A Helical Minibinder Against a DUF4259 Domain-Containing Protein

Target, from Moraxellaceae: MGAWGTGIFEDDTALDAMEEAMDSTVQDFLQQVLMTADDEEYLEYDRAHQIIIAGVILDYLLNGTVYEQNDETFAQWLDQQSRDSVDQFKPAVLAGLKVVLSDQSELNELWQENSMEYPNWRANVEGMIARLED

Starting binder, 71 residues: SEEERRRRRLELEDDARFLVALMKRAVRKYLETAAEGDGAENIAERRKIARYFAGTLARYLAVLRELRELQ

Here is the predicted structure of the unmutated complex.
């Protein structure tokens, strides 16, 4: 089903990352995502979505931000997660989100092919960054 | 209005370019995974990529159909 909109969950790869998170704990998922994204010279499409989902999780657990999605299972999973030491991941997730919006990001490059919708997609990630920086 | 049709046509043309870029990526990833071998993990990954390609193609065909209707 590929990508069908600019929303964070309107991409099959984003939904795959969401399911990957639900198969573990929030701490294990965040650790796994950040362990491989730290020194990448080029950020691949799948990895970008994993970082975005990490941001969704942090924004919910730290700020209470609810992201629109069709899956009640994810909302229930989030409510069951321990918030212990989750804030320690914030600096690395913020750095990763900024890379998602950089010229080193495959996802950013692909969205630039859709010049009319690119600002909308970009704004969603920029909004996440802004909330996490607060 | 004619301005609304022109704006919609431009949106659909942007969508088409994006969907083509996604399809090209899917083909590249499929071929890369095939070159890595035919273990169970490789075959499962290629099947996932093929499903993403098929969904993206379906959206692309819908975009083309809508563009034809605007002519």
């Amino acid at each position: 089903m590929g990508a069908w909109g600019t929303g964070i969950f309107e991409d099959d790869t984003a939904l795959d990352a969401m399911e990957e998170a639900m198969d573990s704990t929030v701490q294990d998922f965040l650790q796994q995502v950040l362990m491989t994204a730290d020194d990448e010279e080029y950020l691949e499409y799948d990895r970008a979505h994993q970082i975005i989902i990490a941001g969704v999780i942090l924004d919910y657990l730290l700020n209470g931000t609810v992201y629109e999605q069709n899956d009640e299972t994810f909302a229930q999973w989030l409510d069951q997660q321990s918030r212990d030491s989750v804030d320690q991941f914030k600096p690395a997730v913020l750095a990763g989100l900024k890379v998602v919006l950089s010229d080193q990001s495959e996802l950013n490059e692909l969205w630039q092919e859709n010049s009319m919708e690119y600002p909308n997609w970009r704004a969603n990630v920029e909004g996440m960054i802004a909330r996490l920086e607060d | 209005s004619e301005e609304e049709r022109r704006r919609r046509r431009l949106e659909l043309e942007d969508d088409a370019r994006f969907l083509v870029a996604l399809m090209k990526r899917a083909v590249r990833k499929y071929l890369e995974t095939a070159a890595e071998g035919d273990g169970a993990e490789n075959i499962a990954e290629r099947r996932k990529i093929a499903r993403y390609f098929a969904g993206t193609l379906a959206r692309y065909l819908a975009v083309l159909r809508e563009l034809r209707e605007l002519q």

The target site combines acidic residues (Asp12, Asp16, Glu44, Asp46, Glu106), nonpolar surface (Ala3, Trp4, Tyr45, Leu110, Trp111) and a loop carrying Asn114, Ser115 and Met116. The binder meets it with two helices. All structures and binding effects here come from models and are not experimental observations. Substitutions are always in the binder, and each design is compared with the parent sequence, the best one so far.

1. Lysine 29 to leucine, threonine 56 to leucine and arginine 59 to glycine are predicted to destabilize the complex greatly, leaving no reliable binding mode. In the parent, Lys29 forms a salt bridge with target Glu44, and Arg59 lies against target Ala3 and Trp4. Neither replacement can do the same, but their effects cannot be separated.

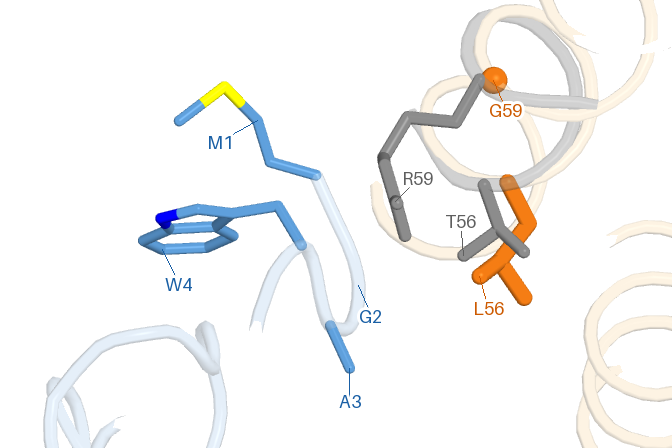
Arginine 59 to glycine and threonine 56 to leucine, overlaid on the parent pose near target Met1 to Trp4, with old side chains gray, new ones orange and target residues blue. Throughout, dashed lines are the polar contacts of just the one model drawn; the description keeps to bonds found in a majority of the models.

2. Leucine 10 to methionine, leucine 19 to phenylalanine and arginine 25 to tyrosine leave the score about level, and the parent stays. Tyr25 gives up arginine's salt bridges to target Asp46 and Glu106 but adds contact with target Met1 and Leu110, so packing may compensate for charge. The other two positions remain marginal.

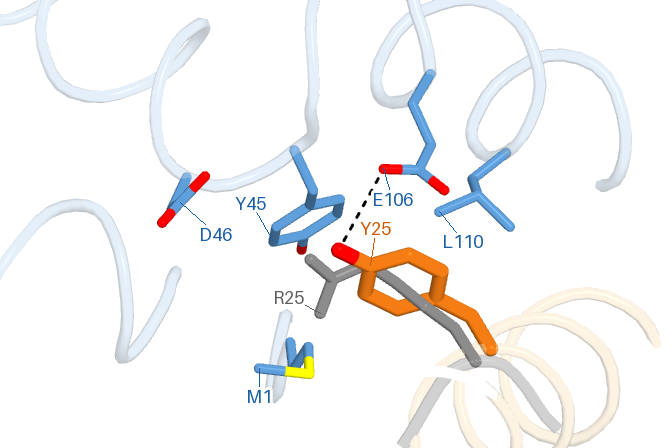
Arginine 25 to tyrosine, with target Met1, Tyr45, Asp46, Glu106 and Leu110.

3. With aspartate 14 to histidine, arginine 17 to tyrosine and leucine 22 to phenylalanine, the modelled interaction gets much weaker. The parent's Asp14 hydrogen-bonds to target Ser115 and the Met116 backbone, while its Leu22 rests on target Tyr45. Rings may crowd these places, although no dependable structure emerges to show it.

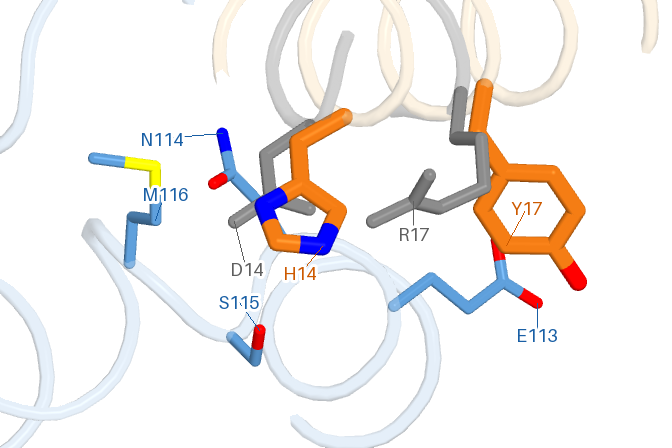
Aspartate 14 to histidine and arginine 17 to tyrosine, beside target Glu113 to Met116.

4. Arginine 7 to glycine, glutamate 11 to aspartate and aspartate 14 to glutamate are expected to hurt, and the binder's placement becomes uncertain. All three original residues lie near target Met116. The acidic swaps preserve charge but alter reach, and glycine tends to loosen a helix, so either could be responsible.

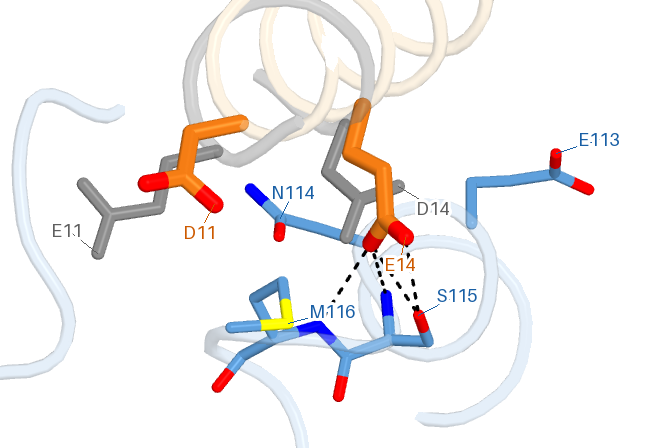
Aspartate 14 to glutamate and glutamate 11 to aspartate, beside target Glu113 to Met116.

5. Aspartate 14 to tyrosine, leucine 22 to valine and threonine 56 to methionine give a design far inferior by the score, without a trustworthy pose. Tyrosine may be too large for aspartate's place against the target loop, and valine may fall short of target Tyr45.

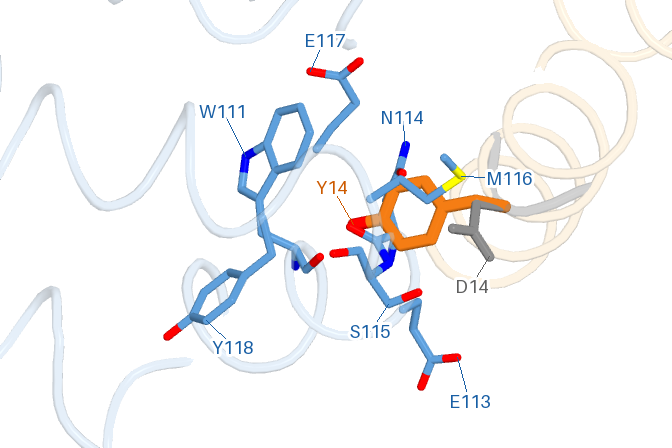
Aspartate 14 to tyrosine, overlaid on the parent pose near target Asn114, Ser115 and Met116.

6. Aspartate 14 to serine and arginine 17 to lysine are predicted to stabilize the complex greatly, and this design becomes the parent. Ser14 loses the hydrogen bond to the target Met116 backbone but keeps the one to Ser115. Lys17, like arginine, only grazes target Glu113. Binder Leu10 now reaches target Met116, and binder Tyr52 reaches target Met1. A small neutral residue plausibly suits this acidic neighborhood better, though neither substitution is tested alone.

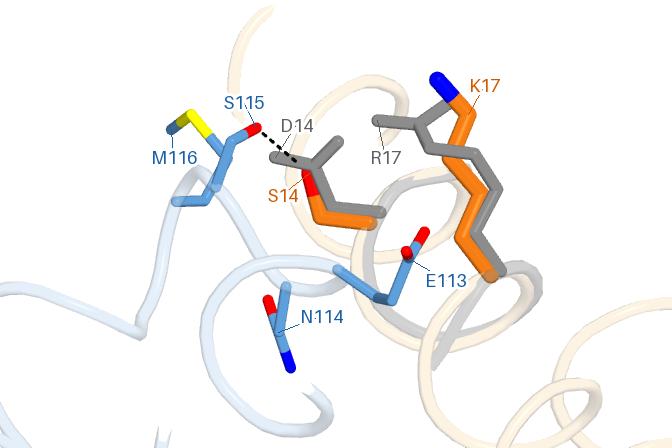
Aspartate 14 to serine and arginine 17 to lysine, beside target Glu113 to Met116.

7. Arginine 59 to asparagine makes little predicted difference and is not retained. Contact with target Trp4 gives way to a hydrogen bond with the target Met1 backbone, while binder Tyr52 loses touch with Met1. Position 59 apparently does not require a positive charge.

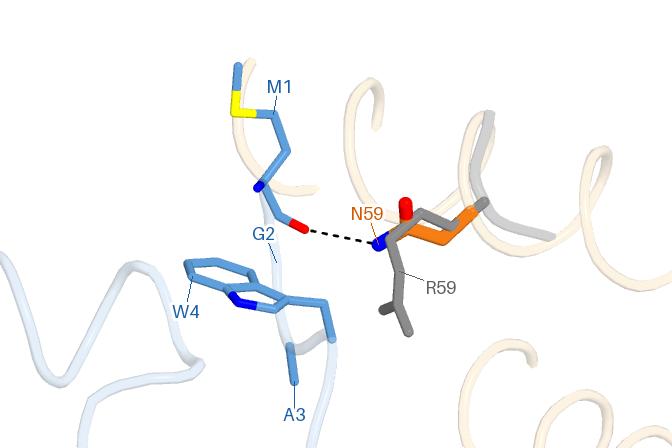
Arginine 59 to asparagine, with target Met1 to Trp4.

8. Leucine 10 to phenylalanine, glutamate 11 to methionine and arginine 59 to leucine are expected to hurt badly. Methionine removes a likely repulsion from target Glu117, yet no credible complex results. Altered packing at target Met116 or Trp4 could matter, but the cause is unresolved.

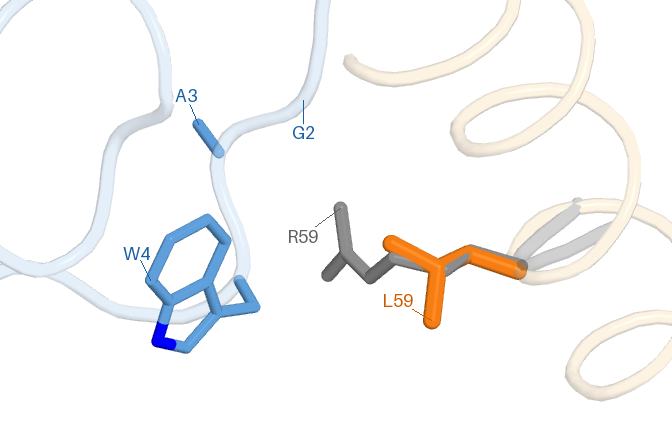
Arginine 59 to leucine, overlaid on the parent pose near target Gly2, Ala3 and Trp4.

9. After phenylalanine 18 to histidine and tyrosine 52 to isoleucine, the modelled interaction is far weaker and the binder shifts. His18 stays against target Leu110 and Trp111 and hydrogen-bonds to the Leu110 backbone, but leaves Ala3. Ile52 loses tyrosine's contact with target Asp12 and its hydrogen bond to Asp16. Both a more polar ring on nonpolar surface and the missing hydroxyl may contribute.

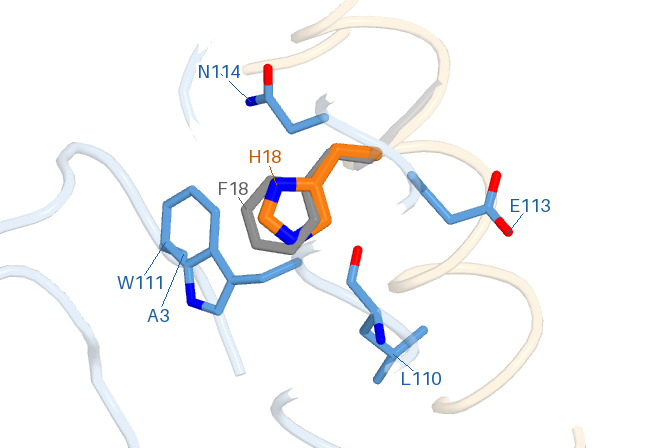
Phenylalanine 18 to histidine, with target Ala3, Leu110, Trp111, Glu113 and Asn114.

10. Glutamate 11 to threonine, arginine 28 to valine and lysine 29 to glutamate are predicted to destabilize the complex severely. Salt bridges to target Glu106 and Glu44 disappear, and Glu29 brings negative charge close to target Asp46. These changes probably outweigh any relief from removing the acid near target Glu117.

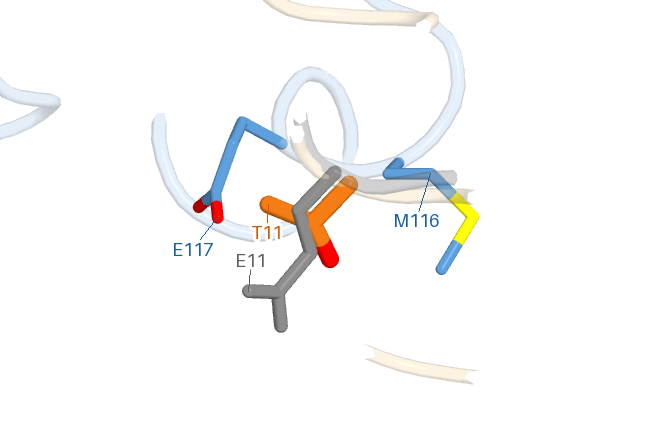
Glutamate 11 to threonine, with target Met116 and Glu117.

11. Leucine 22 to phenylalanine, on its own, is far inferior by the score. The ring keeps leucine's contacts with target Tyr45 and Leu110 and adds Met1. The contacts do not explain the loss, although a poorer shape fit is possible.

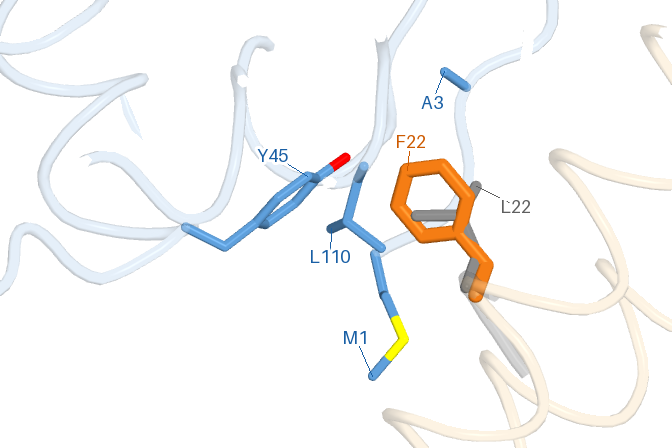
Leucine 22 to phenylalanine, with target Met1, Ala3, Tyr45 and Leu110.

12. Arginine 25 to glutamine is expected to hurt greatly, and the model no longer places the binder with confidence. Arginine lies along target Met1 and Tyr45 and pairs with Glu106. Glutamine offers neither that charge nor the broad surface of the tyrosine tolerated in design 2, which may explain the difference.

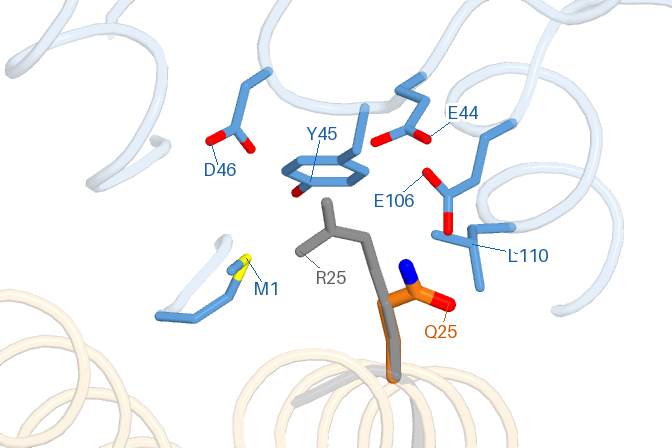
Arginine 25 to glutamine, overlaid on the parent pose near target Met1, Tyr45, Asp46 and Glu106.

13. With aspartate 15 to alanine, the modelled interaction gets stronger, and the substitution joins the parent. Alanine gives up a hydrogen bond to target Asn114 and hardly meets that residue. Removing an acid that faces an acidic target, together with alanine's preference for helices, may more than repay the loss.

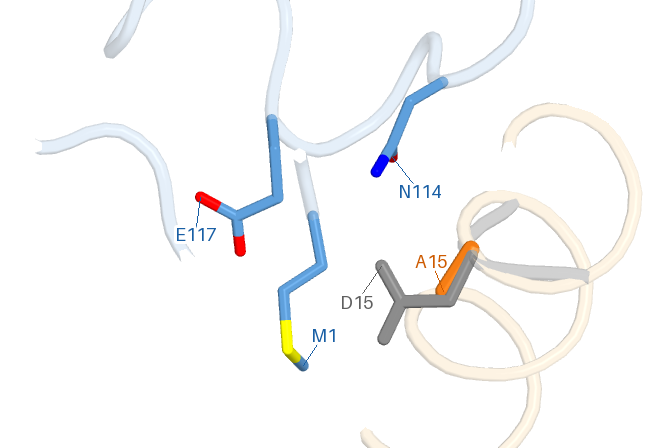
Aspartate 15 to alanine, with target Met1, Asn114 and Glu117.

14. Serine 14 to asparagine is about equal by the score, so serine stays. Asparagine preserves the contacts with target Asn114, Ser115 and Met116 and adds a hydrogen bond to the Ser115 backbone. Either compact, neutral, polar side chain seems to suit this loop.

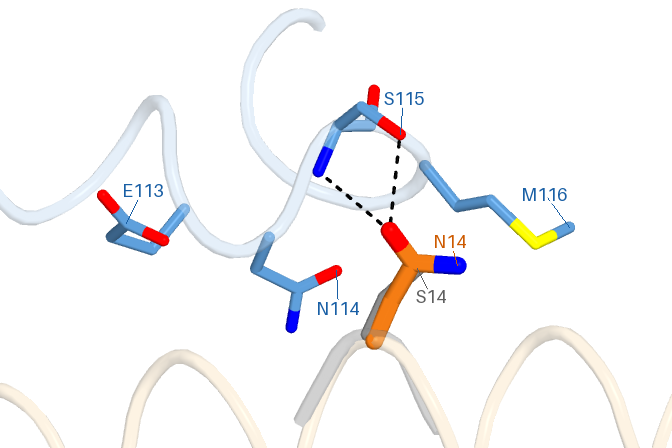
Serine 14 to asparagine, beside target Glu113 to Met116.

15. Leucine 22 to glutamine is predicted to destabilize the complex. The side chain leaves target Tyr45 and hydrogen-bonds to the backbone of target Gly2 and Ala3, while binder Glu11 loses contact with target Met116. The polar bonds appear to be a poor exchange for leucine's nonpolar fit.

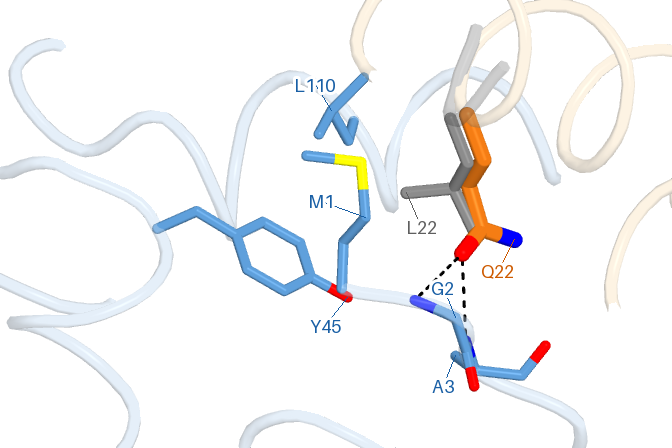
Leucine 22 to glutamine, with target Met1, Gly2, Ala3, Tyr45 and Leu110.

16. Leucine 10 to methionine, glutamate 11 to isoleucine and glutamate 41 to alanine are expected to help, and all three are carried forward. Positions 10 and 11 still touch target Met116, but Ile11 ends the like-charge encounter with target Glu117. Position 41 has no lasting target contact before or after. Binder Tyr52 also settles against target Asp16. Reduced negative charge is a plausible cause, though the credit belongs to the group.

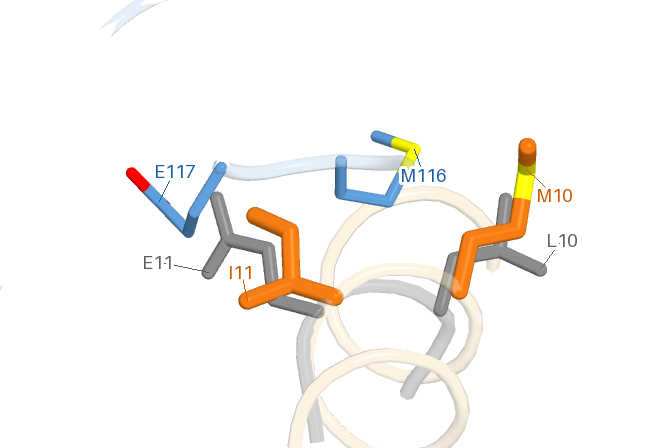
Glutamate 11 to isoleucine and leucine 10 to methionine, with target Met116 and Glu117.

17. Methionine 10 to tyrosine, serine 14 to threonine and phenylalanine 18 to tryptophan make the modelled interaction much weaker, with no settled binding mode. Each enlarges a residue already touching the target, at Met116, Ser115 and Trp111 respectively. Crowding is a reasonable but unconfirmed explanation.

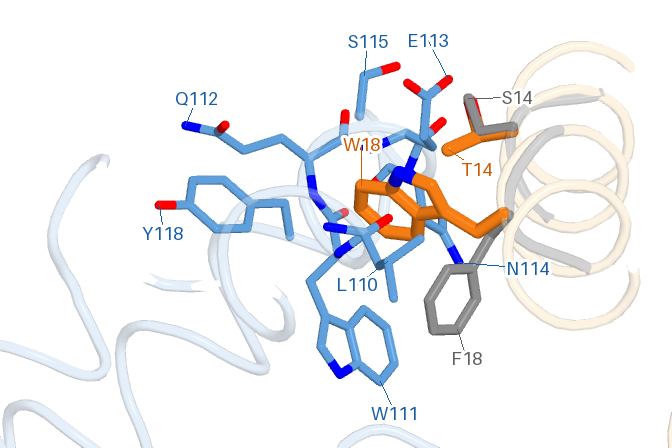
Phenylalanine 18 to tryptophan and serine 14 to threonine, overlaid on the parent pose near target Leu110 to Ser115.

18. Arginine 25 to glutamine, now in the updated parent, is again far inferior by the score and yields no dependable pose. Here arginine forms salt bridges with target Asp46 and Glu106 while touching Met1 and Tyr45. The gains elsewhere evidently do not make up for its removal.

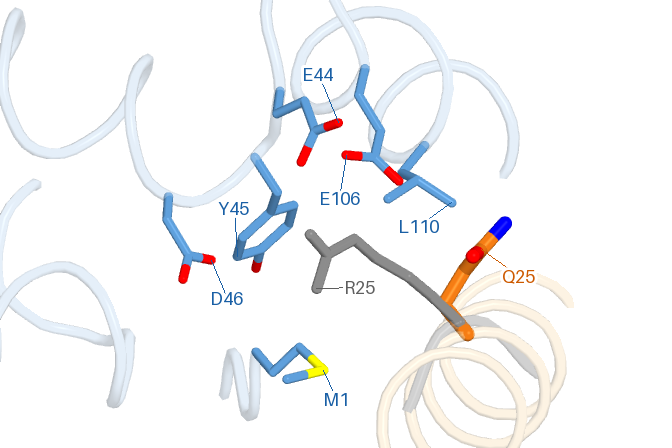
Arginine 25 to glutamine, overlaid on the parent pose near target Tyr45, Asp46, Glu106 and Leu110.

Design 16 is the best overall, far superior to the start by the score and with a confidently predicted interface. It carries Met10, Ile11, Ser14, Ala15, Lys17 and Ala41.

Final binder: SEEERRRRRMILESAAKFLVALMKRAVRKYLETAAEGDGAANIAERRKIARYFAGTLARYLAVLRELRELQ

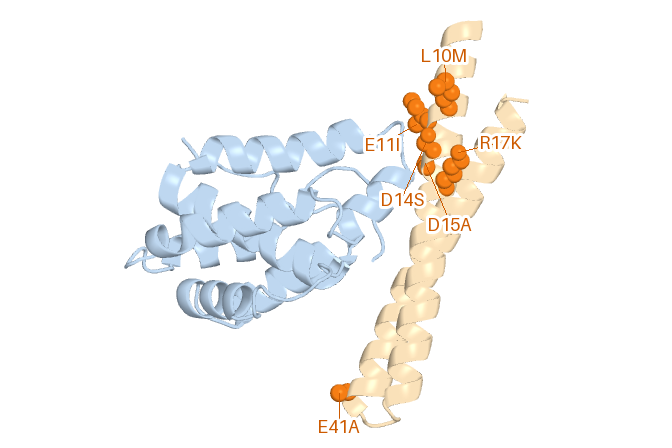
The final complex, with the target pale blue, the binder pale orange and side chains that differ from the start as orange spheres.

The predictions favor a binder with a closely fitted nonpolar center: Phe18 against target Leu110 and Trp111, and Leu22 against target Tyr45. Around it, binder Arg25, Arg28, Lys29 and Lys48 pair with the target's acids, and Tyr52 hydrogen-bonds to target Asp16. Support from single substitutions is clearest for Leu22 and Arg25, although tyrosine may serve at 25, and Lys48 is untested. At the target loop, the models prefer nonpolar residues at binder positions 10 and 11, serine or asparagine at 14, and alanine at 15. Position 59 accepts arginine or asparagine.

They disfavor phenylalanine or glutamine at 22, glutamine at 25 and aspartate at 15. Combined substitutions also suggest avoiding acids that face the target's own, and bulkier rings at 10, 14 and 18.